The target is an Fe2OG dioxygenase domain-containing protein from Hyphomonadaceae.

Target sequence: MTTRSLFPTLIRTESLGAADLATRLEHVCWVLAEDDQAGNEWCEKQGYGGYTSYASLDDLPERFPEFAELKALLDPIAASFAEELLWDMAGLSLQLDAIWVNILEPDFGHSNHIHPGSVISGTFYVAIPDGAARLKLEDPRLSRMMAAPQLRDDVPEDRQRFVYLAPEAGQAIMWESWLRHEVPPNMGEEPRVSISFNYALKRA

Starting minibinder sequence: MKREDLERMTLQEVYDNILDIIAEAQYVVLNPGAKLSPESVEVLELVIDYYKDDPNAKYANEFLAEALEVSRQ

Computed backbone of the complex, before any changes:
């Protein structure tokens, strides 16, 4: 009797070993939260609990050397992940397409979407207080499982329908952009600071 | 897909319903000379227009618009 596992979903995690960079990025993230009036107005209008530069700024690596440094660390990781995914990269390059700040106040979370046009998405964790929400990942086949019964309580991670990954400051996590994810409400007593990003394919 | 369909859907539901067209768009962007089907052009133009002022669709609309432009050349 033989059972095969098919269609693995890959998640890349890397500790950047960059505690100094994370500290400098945290400072810049708080400066942005104070100074980005358009971003704060968008957050208030949308009911975003905290600050994000998602809708207001698209040039962070050009504005701040700390973001340029983060990009320089993330780019080879994204390229390595694409290689592990076995993509045919002939004539193509993988390029950072968007990068933005998220500062989530206590008791707030945010739902994520599929990122059309992006192929690799991820988050770098800048400041993660005790009790901070985990990254919630959804099995991409879930909408086709409606008749299936509930799973047992203690199944291995690679058999679960929802996987929760603990954030760690200084860590980057990457996934293919079609993977649904969300950040449940921040149950900690301090803000959660992260930097999210998308990579897209371009002709080389 | 019609404008009335979009009125009943979240942004995410719309993207879920056009995954094949998104894949076609990426193929066209990455392969010179490839063209979108007329049906895909119609859907993409509708989706871009419907969400033209939605910041949550900003990057997606830029990508989809690039596919339309490349396809016309």

Every structure and effect described here comes from a computational prediction, and none from measurement.

The first variant makes the replacement Tyr59→His in the binder's fourth helix, where the tyrosine rests against target Tyr54 and Ala98. The change is predicted to be tolerated. Histidine only grazes target Asp97 and Ala98, which suggests that the closer fit of the larger ring is not essential here. With no gain, the starting design remains the incumbent.

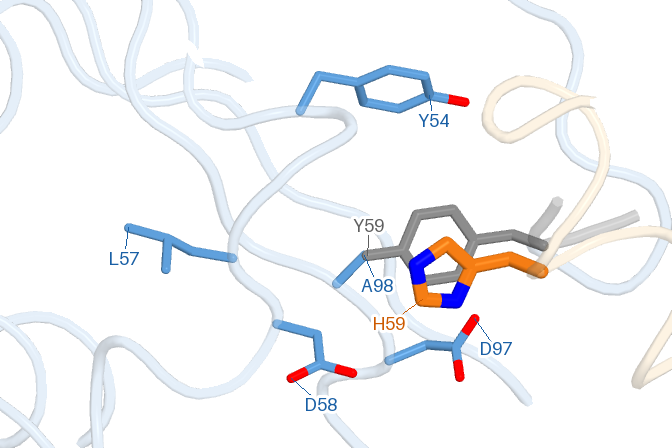
Tyr59→His, with the old side chain in gray, the new one in orange, and target Tyr54, Leu57, Asp58, Asp97 and Ala98 in blue. Here and below, any dashes link polar atoms that lie close in one sampled model; the text counts only contacts that most of the models share.

Asn56→Glu + Val70→Tyr alters opposite ends of the same helix. Asn56 brushes target Trp42 and Tyr54, while Val70 has no lasting contact with the target. Together the replacements are predicted to improve binding greatly, and both enter the incumbent. Glu56 lies against target Trp42 and Tyr70 against target Arg203, which also gains hydrogen bonds to the backbone of binder Val28 and Val29. The aromatic ring may hold the arginine in place for those bonds, though this variant alone cannot divide the credit.

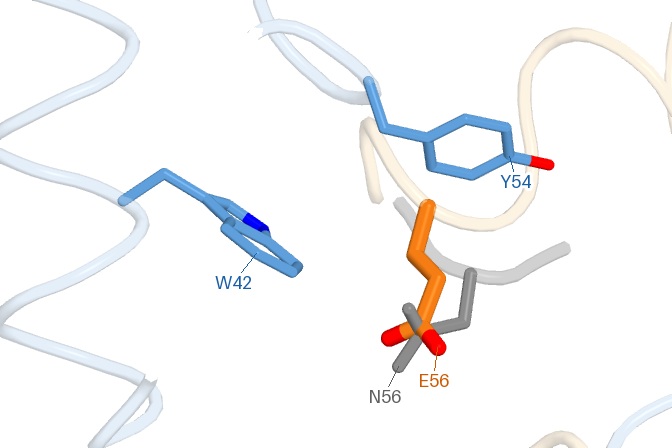
Asn56→Glu, shown with target Trp42 and Tyr54.

In the binder's second helix, Leu19→Lys replaces a leucine in light contact with target Ile114. By the model, this variant is about as likely to bind as the incumbent, and it is not kept. The lysine finds no stable partner, while binder Glu56 picks up contact with target Tyr54. Position 19 seems peripheral enough to accept a charge.

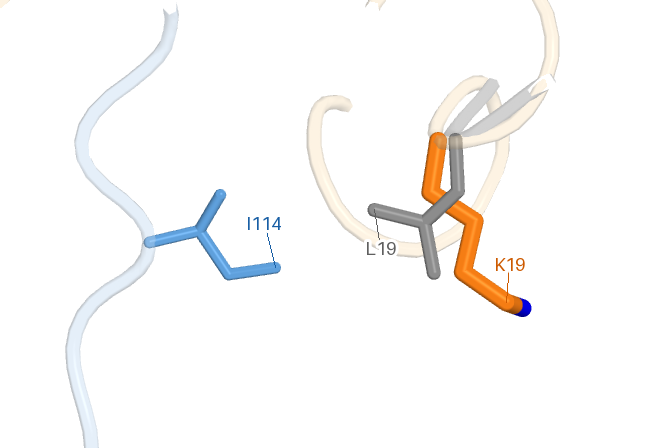
Leu19→Lys, shown with target Ile114.

Leu64→Phe changes a fourth-helix residue that makes no consistent contact with the target. The replacement is predicted to be advantageous and joins the incumbent. Phenylalanine reaches target Pro116, a loop residue already contacted in the starting design by binder Tyr15, Ile22 and Ala60. Aromatic rings pair well with proline rings, so the gain probably comes from enclosing this nonpolar spot more fully.

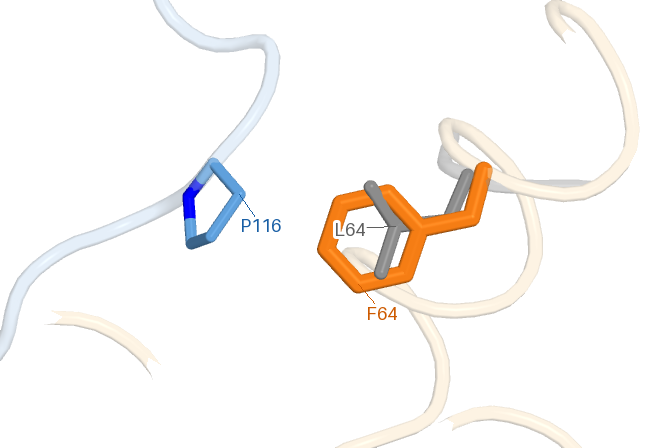
Leu64→Phe and target Pro116 in close-up.

The next variant, Glu66→Gln, neutralizes a fourth-helix side chain that forms a salt bridge with target Lys202. It is predicted to impair binding, so Glu66 stays. Glutamine keeps no steady hold on the target. Because the two side chains are nearly the same size, the negative charge is the likely reason that glutamate suits this position.

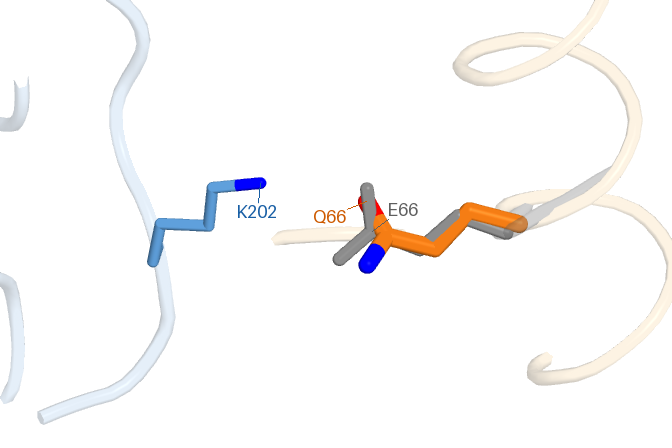
Glu66→Gln, shown with target Lys202.

Phe64→Trp enlarges the binder ring that sits against target Pro116. Predicted binding is essentially unchanged, and the incumbent keeps phenylalanine. Tryptophan meets the same proline and adds no new partner. Either aromatic side chain apparently supplies the contact that leucine lacks, with no reward for extra bulk.

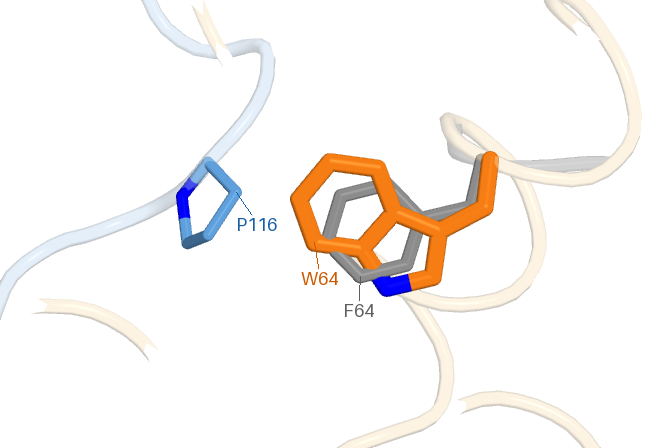
Phe64→Trp, shown with target Pro116.

Gln26→Thr + Lys58→Phe involves the second and fourth helices. Binder Gln26 lightly touches target Gly117, Val119 and Leu201, and binder Lys58 forms a salt bridge with target Asp58. The pair is predicted to be severely damaging and is dropped. Neither new side chain engages the target, although binder Tyr15 gains contact with target Ile114. The lost charge pair may matter, as may placing a short, β-branched threonine in a helix, but their effects cannot be separated.

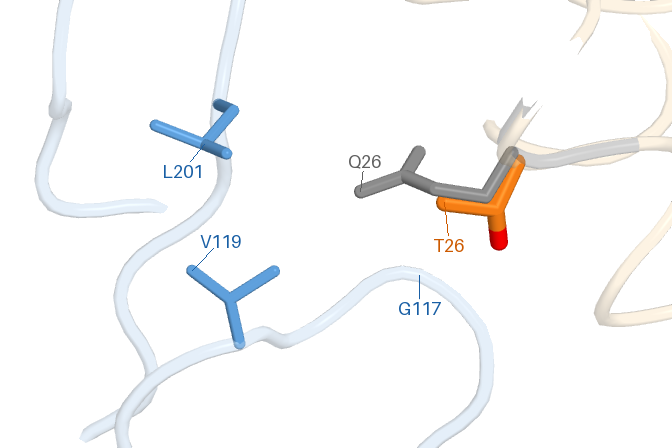
Gln26→Thr, with target Gly117, Val119 and Leu201.

Tyr70→Val returns the starting residue to the position where the binder's tyrosine lies against target Arg203. By the model, the variant is less likely to bind, and Tyr70 is retained. Valine loses touch with the arginine, and the hydrogen bonds between that arginine and the backbone of binder Val28 and Val29 disappear too. This isolates a contribution from Tyr70 and supports the idea that it steadies contacts made by another part of the binder.

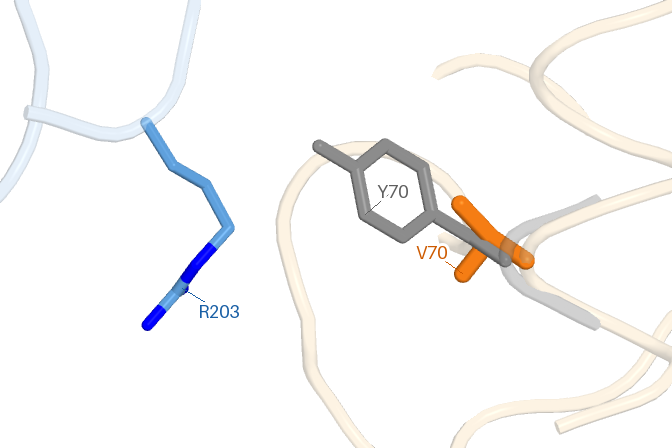
Tyr70→Val, shown with target Arg203.

Tyr70→Lys puts a flexible, positively charged chain in place of the same ring beside target Arg203. This is predicted to impair binding severely, and the incumbent stands. Lysine makes no lasting contact, and the arginine loses its hydrogen bonds to binder Val28 and Val29 as well as its contact with binder Pro32. Repulsion between like charges would explain why lysine fares worse than valine.

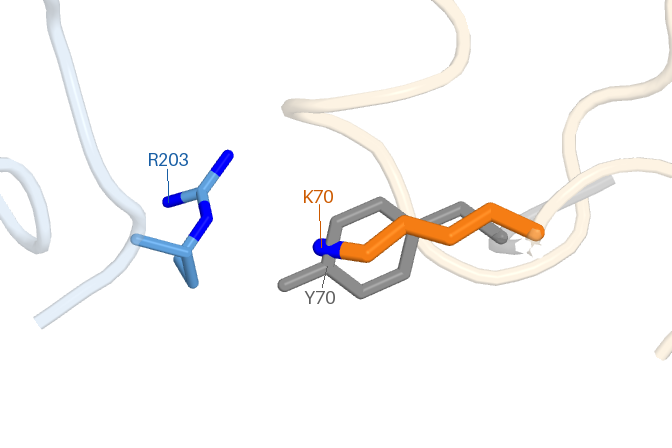
Tyr70→Lys and target Arg203 in close-up.

Glu62→Arg reverses the charge of a fourth-helix residue that has no regular partner on the target. The model finds this variant more likely to bind, and it becomes the incumbent. Arg62 forms a salt bridge with target Asp97 and a hydrogen bond to that residue's backbone. Farther away, binder Gln12 and Tyr15 settle against target Ile114. The likely benefit is that a long, positive hydrogen-bond donor now faces an acidic strand residue that glutamate would tend to repel.

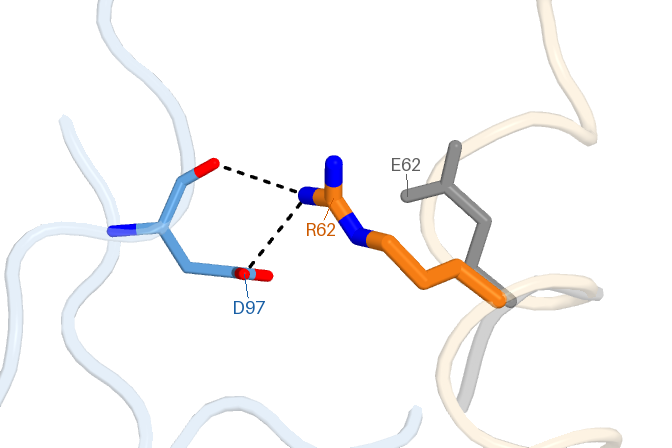
Glu62→Arg, shown with target Asp97.

One helical turn away, Lys58→Arg exchanges the binder's salt-bridge partner for target Asp58 with another basic residue. The replacement is predicted to be tolerated, without advantage, so Lys58 remains. Arginine preserves the bridge and adds a hydrogen bond to the backbone of target Ala55. Either positive side chain seems adequate, and an additional modelled contact need not mean a better design.

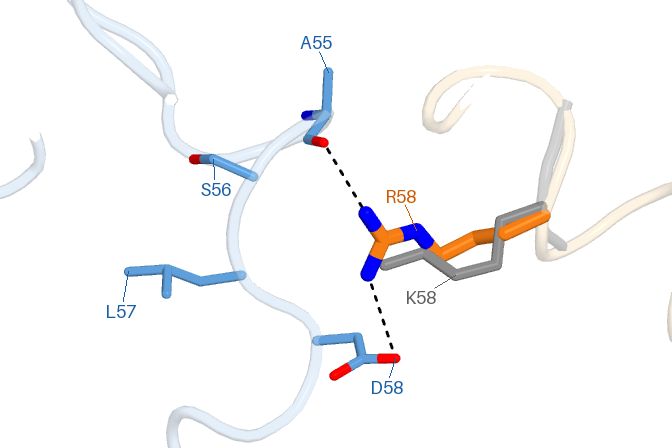
Lys58→Arg, with target Ala55, Ser56, Leu57 and Asp58.

Glu56→Ile + Glu66→Gly replaces two binder glutamates, the first resting on target Trp42 and the second paired with target Lys202. By the model, the result is far less likely to bind, and neither replacement is kept. Ile56 spreads across target Trp42, Tyr54 and Ala55, whereas Gly66 loses the salt bridge. That loss fits the result for Glu66→Gln, and glycine may also loosen the helix. The effect of isoleucine alone remains unknown.

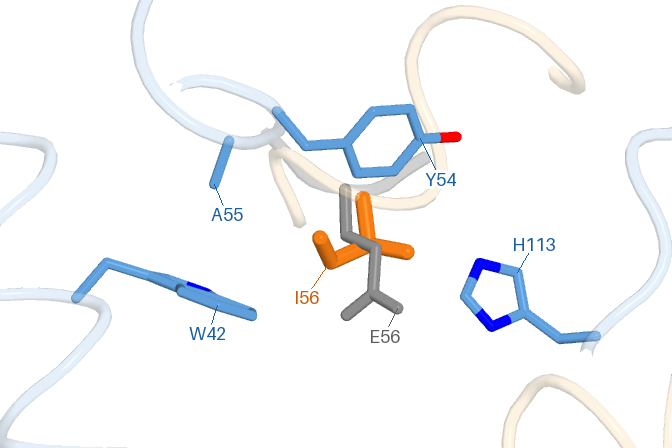
Glu56→Ile, with target Trp42, Tyr54, Ala55 and His113.

In Tyr15→Leu + Tyr70→Gln, the first tyrosine extends from the binder's second helix to target Ile114 and Pro116, and the other meets target Arg203. The combination is predicted to be damaging and is set aside. Leu15 keeps the same partners, and Gln70 hydrogen-bonds to the arginine. However, binder Val28 loses its backbone bond to that arginine, binder Lys58 loses its salt bridge, and binder Leu30 shifts from target Leu92 to Lys202. The earlier variants make position 70 the likelier cause, without clearing Leu15.

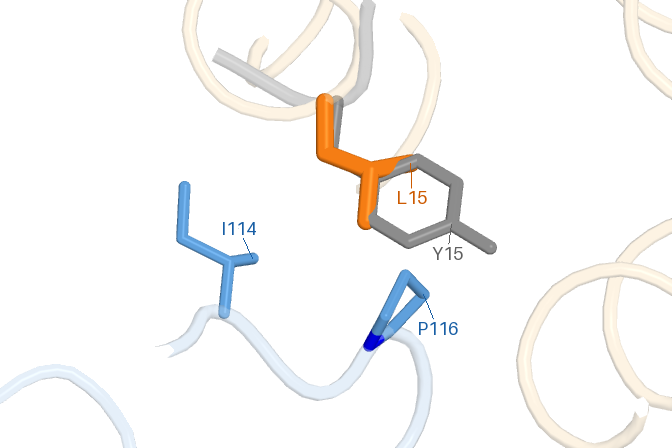
Tyr15→Leu, shown with target Ile114 and Pro116.

Asn31→Gln lengthens a binder loop residue that only skims target Arg203. The change is predicted to be neutral and is not carried forward. Glutamine's contact is just as slight, suggesting that neither amide contributes much to the interface.

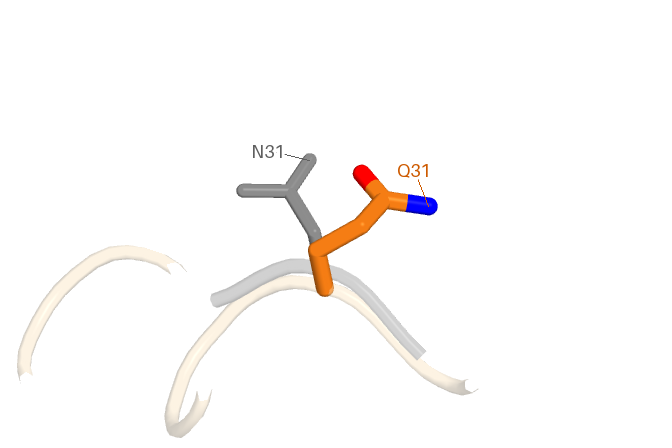
Asn31→Gln, with no target residue near enough to be drawn.

Tyr70→Lys is now applied to the incumbent that carries Arg62, again replacing the ring next to target Arg203. It is predicted to be severely damaging here too, and tyrosine stays. Lysine has no stable partner, binder Val28 and Val29 lose their bonds to the arginine, and binder Gln12 no longer nestles against target Ile114. New hydrogen bonds link the binder's Leu30 backbone to target Arg203 and binder Lys58 to the target's Tyr54 backbone, but they apparently do not compensate.

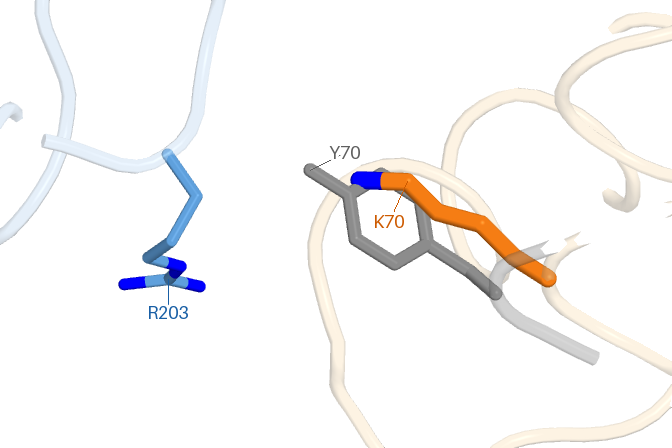
Tyr70→Lys, drawn with target Arg203.

Gln12→Asn + Glu56→Gly shortens two binder side chains. Gln12, in the second helix, contacts target His113 and Ile114 and hydrogen-bonds to the latter's backbone, while Glu56 leans on target Trp42. The pair is predicted to be tolerated, leaving the incumbent unchanged. Asn12 stays against target His113 and bonds to the backbone of target Asn112 and Ile114, while Gly56 only grazes target Trp42, Tyr54 and Ala55. The Glu56 side chain may be dispensable, unless a gain from Asn12 hides its loss.

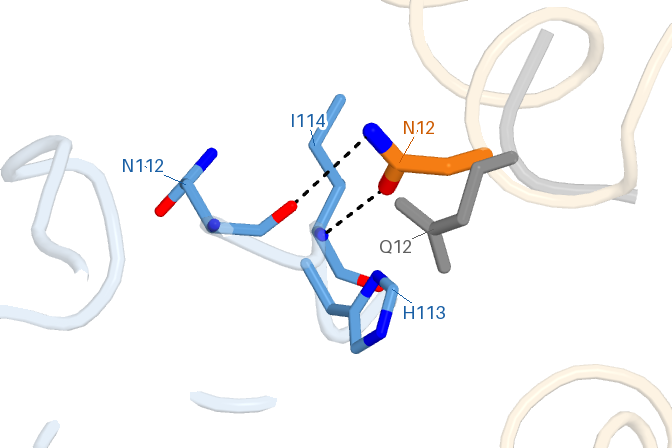
Gln12→Asn, with target Asn112, His113 and Ile114.

Phe63→Ser acts on the middle of the fourth helix, where the phenylalanine covers target Pro116 and Gly117. The replacement is predicted to impair binding greatly, so Phe63 is kept. Serine scarcely reaches target Gly117, and close contacts lapse elsewhere: binder Gln12 and Tyr15 with target Ile114, and binder Tyr59 with target Asp58. A broad ring suits the backbone exposed at a glycine, and the distant losses suggest that it helps seat the whole binder.

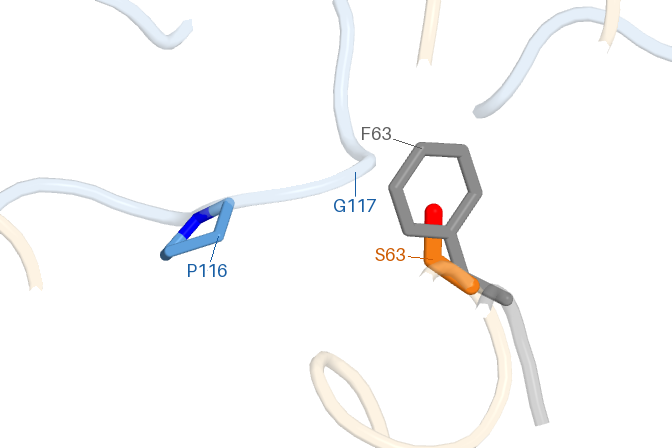
Phe63→Ser, shown with target Pro116 and Gly117.

Tyr70→Glu substitutes an acid for the binder ring that lies against target Arg203. By the model, this variant is less likely to bind, and it is not adopted. Glutamate does form a salt bridge with the arginine, and binder Leu30 gains contact with target Lys202. Yet binder Val28 loses its backbone bond to the arginine, and binder Lys58 parts from target Asp58. Complementary charge appears to be an incomplete substitute for the flat surface of tyrosine.

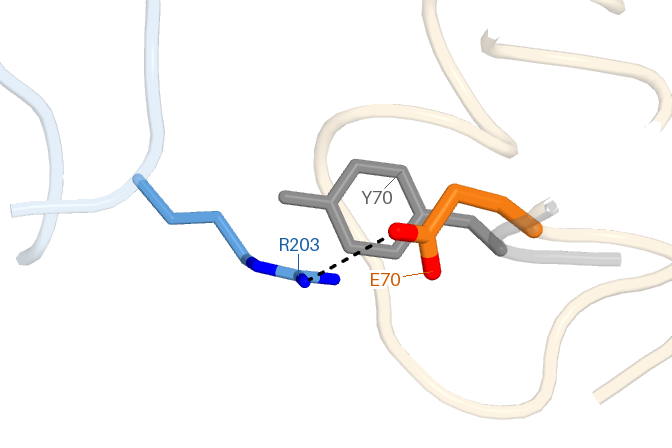
Tyr70→Glu, shown with target Arg203.

The best design overall carries Asn56→Glu + Glu62→Arg + Leu64→Phe + Val70→Tyr. By the model, it is far more likely to bind than the starting design, and its interface is predicted with confidence.

Final sequence: MKREDLERMTLQEVYDNILDIIAEAQYVVLNPGAKLSPESVEVLELVIDYYKDDPEAKYANRFFAEALEYSRQ

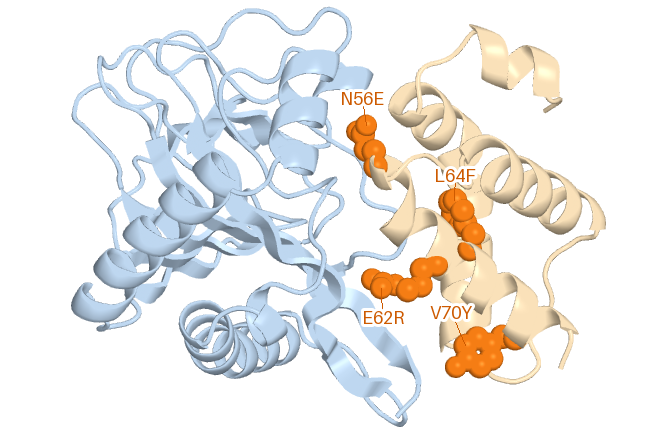
The whole final complex, with the target in pale blue, the binder in pale orange, and side chains that differ from the start as orange spheres.

The predictions favor a binder that surrounds the target's Pro116 and Gly117 with aromatic surface. On the binder, that means phenylalanine at 63 and phenylalanine or tryptophan at 64, with Tyr15, Ile22 and Ala60 also meeting the proline. They also favor tyrosine at binder position 70, where it appears to position target Arg203 for hydrogen bonds to the backbone of binder Val28 and Val29.

Around these rings, the preferred charges complement the target's: arginine at binder position 62 for target Asp97, glutamate at 66 for target Lys202, and probably lysine or arginine at 58 for target Asp58, although that charge is removed only in a paired variant. Binder positions 19, 31 and 59 accept the replacements tried, as do 12 and 56 when changed together, with either amide at 12 bonding to the target's backbone.

The predictions argue most strongly against lysine at binder position 70 and serine at 63, and against the pairs Gln26→Thr + Lys58→Phe and Glu56→Ile + Glu66→Gly. They also discourage neutralizing binder Glu66 or giving up the ring at 70, even in exchange for a salt bridge.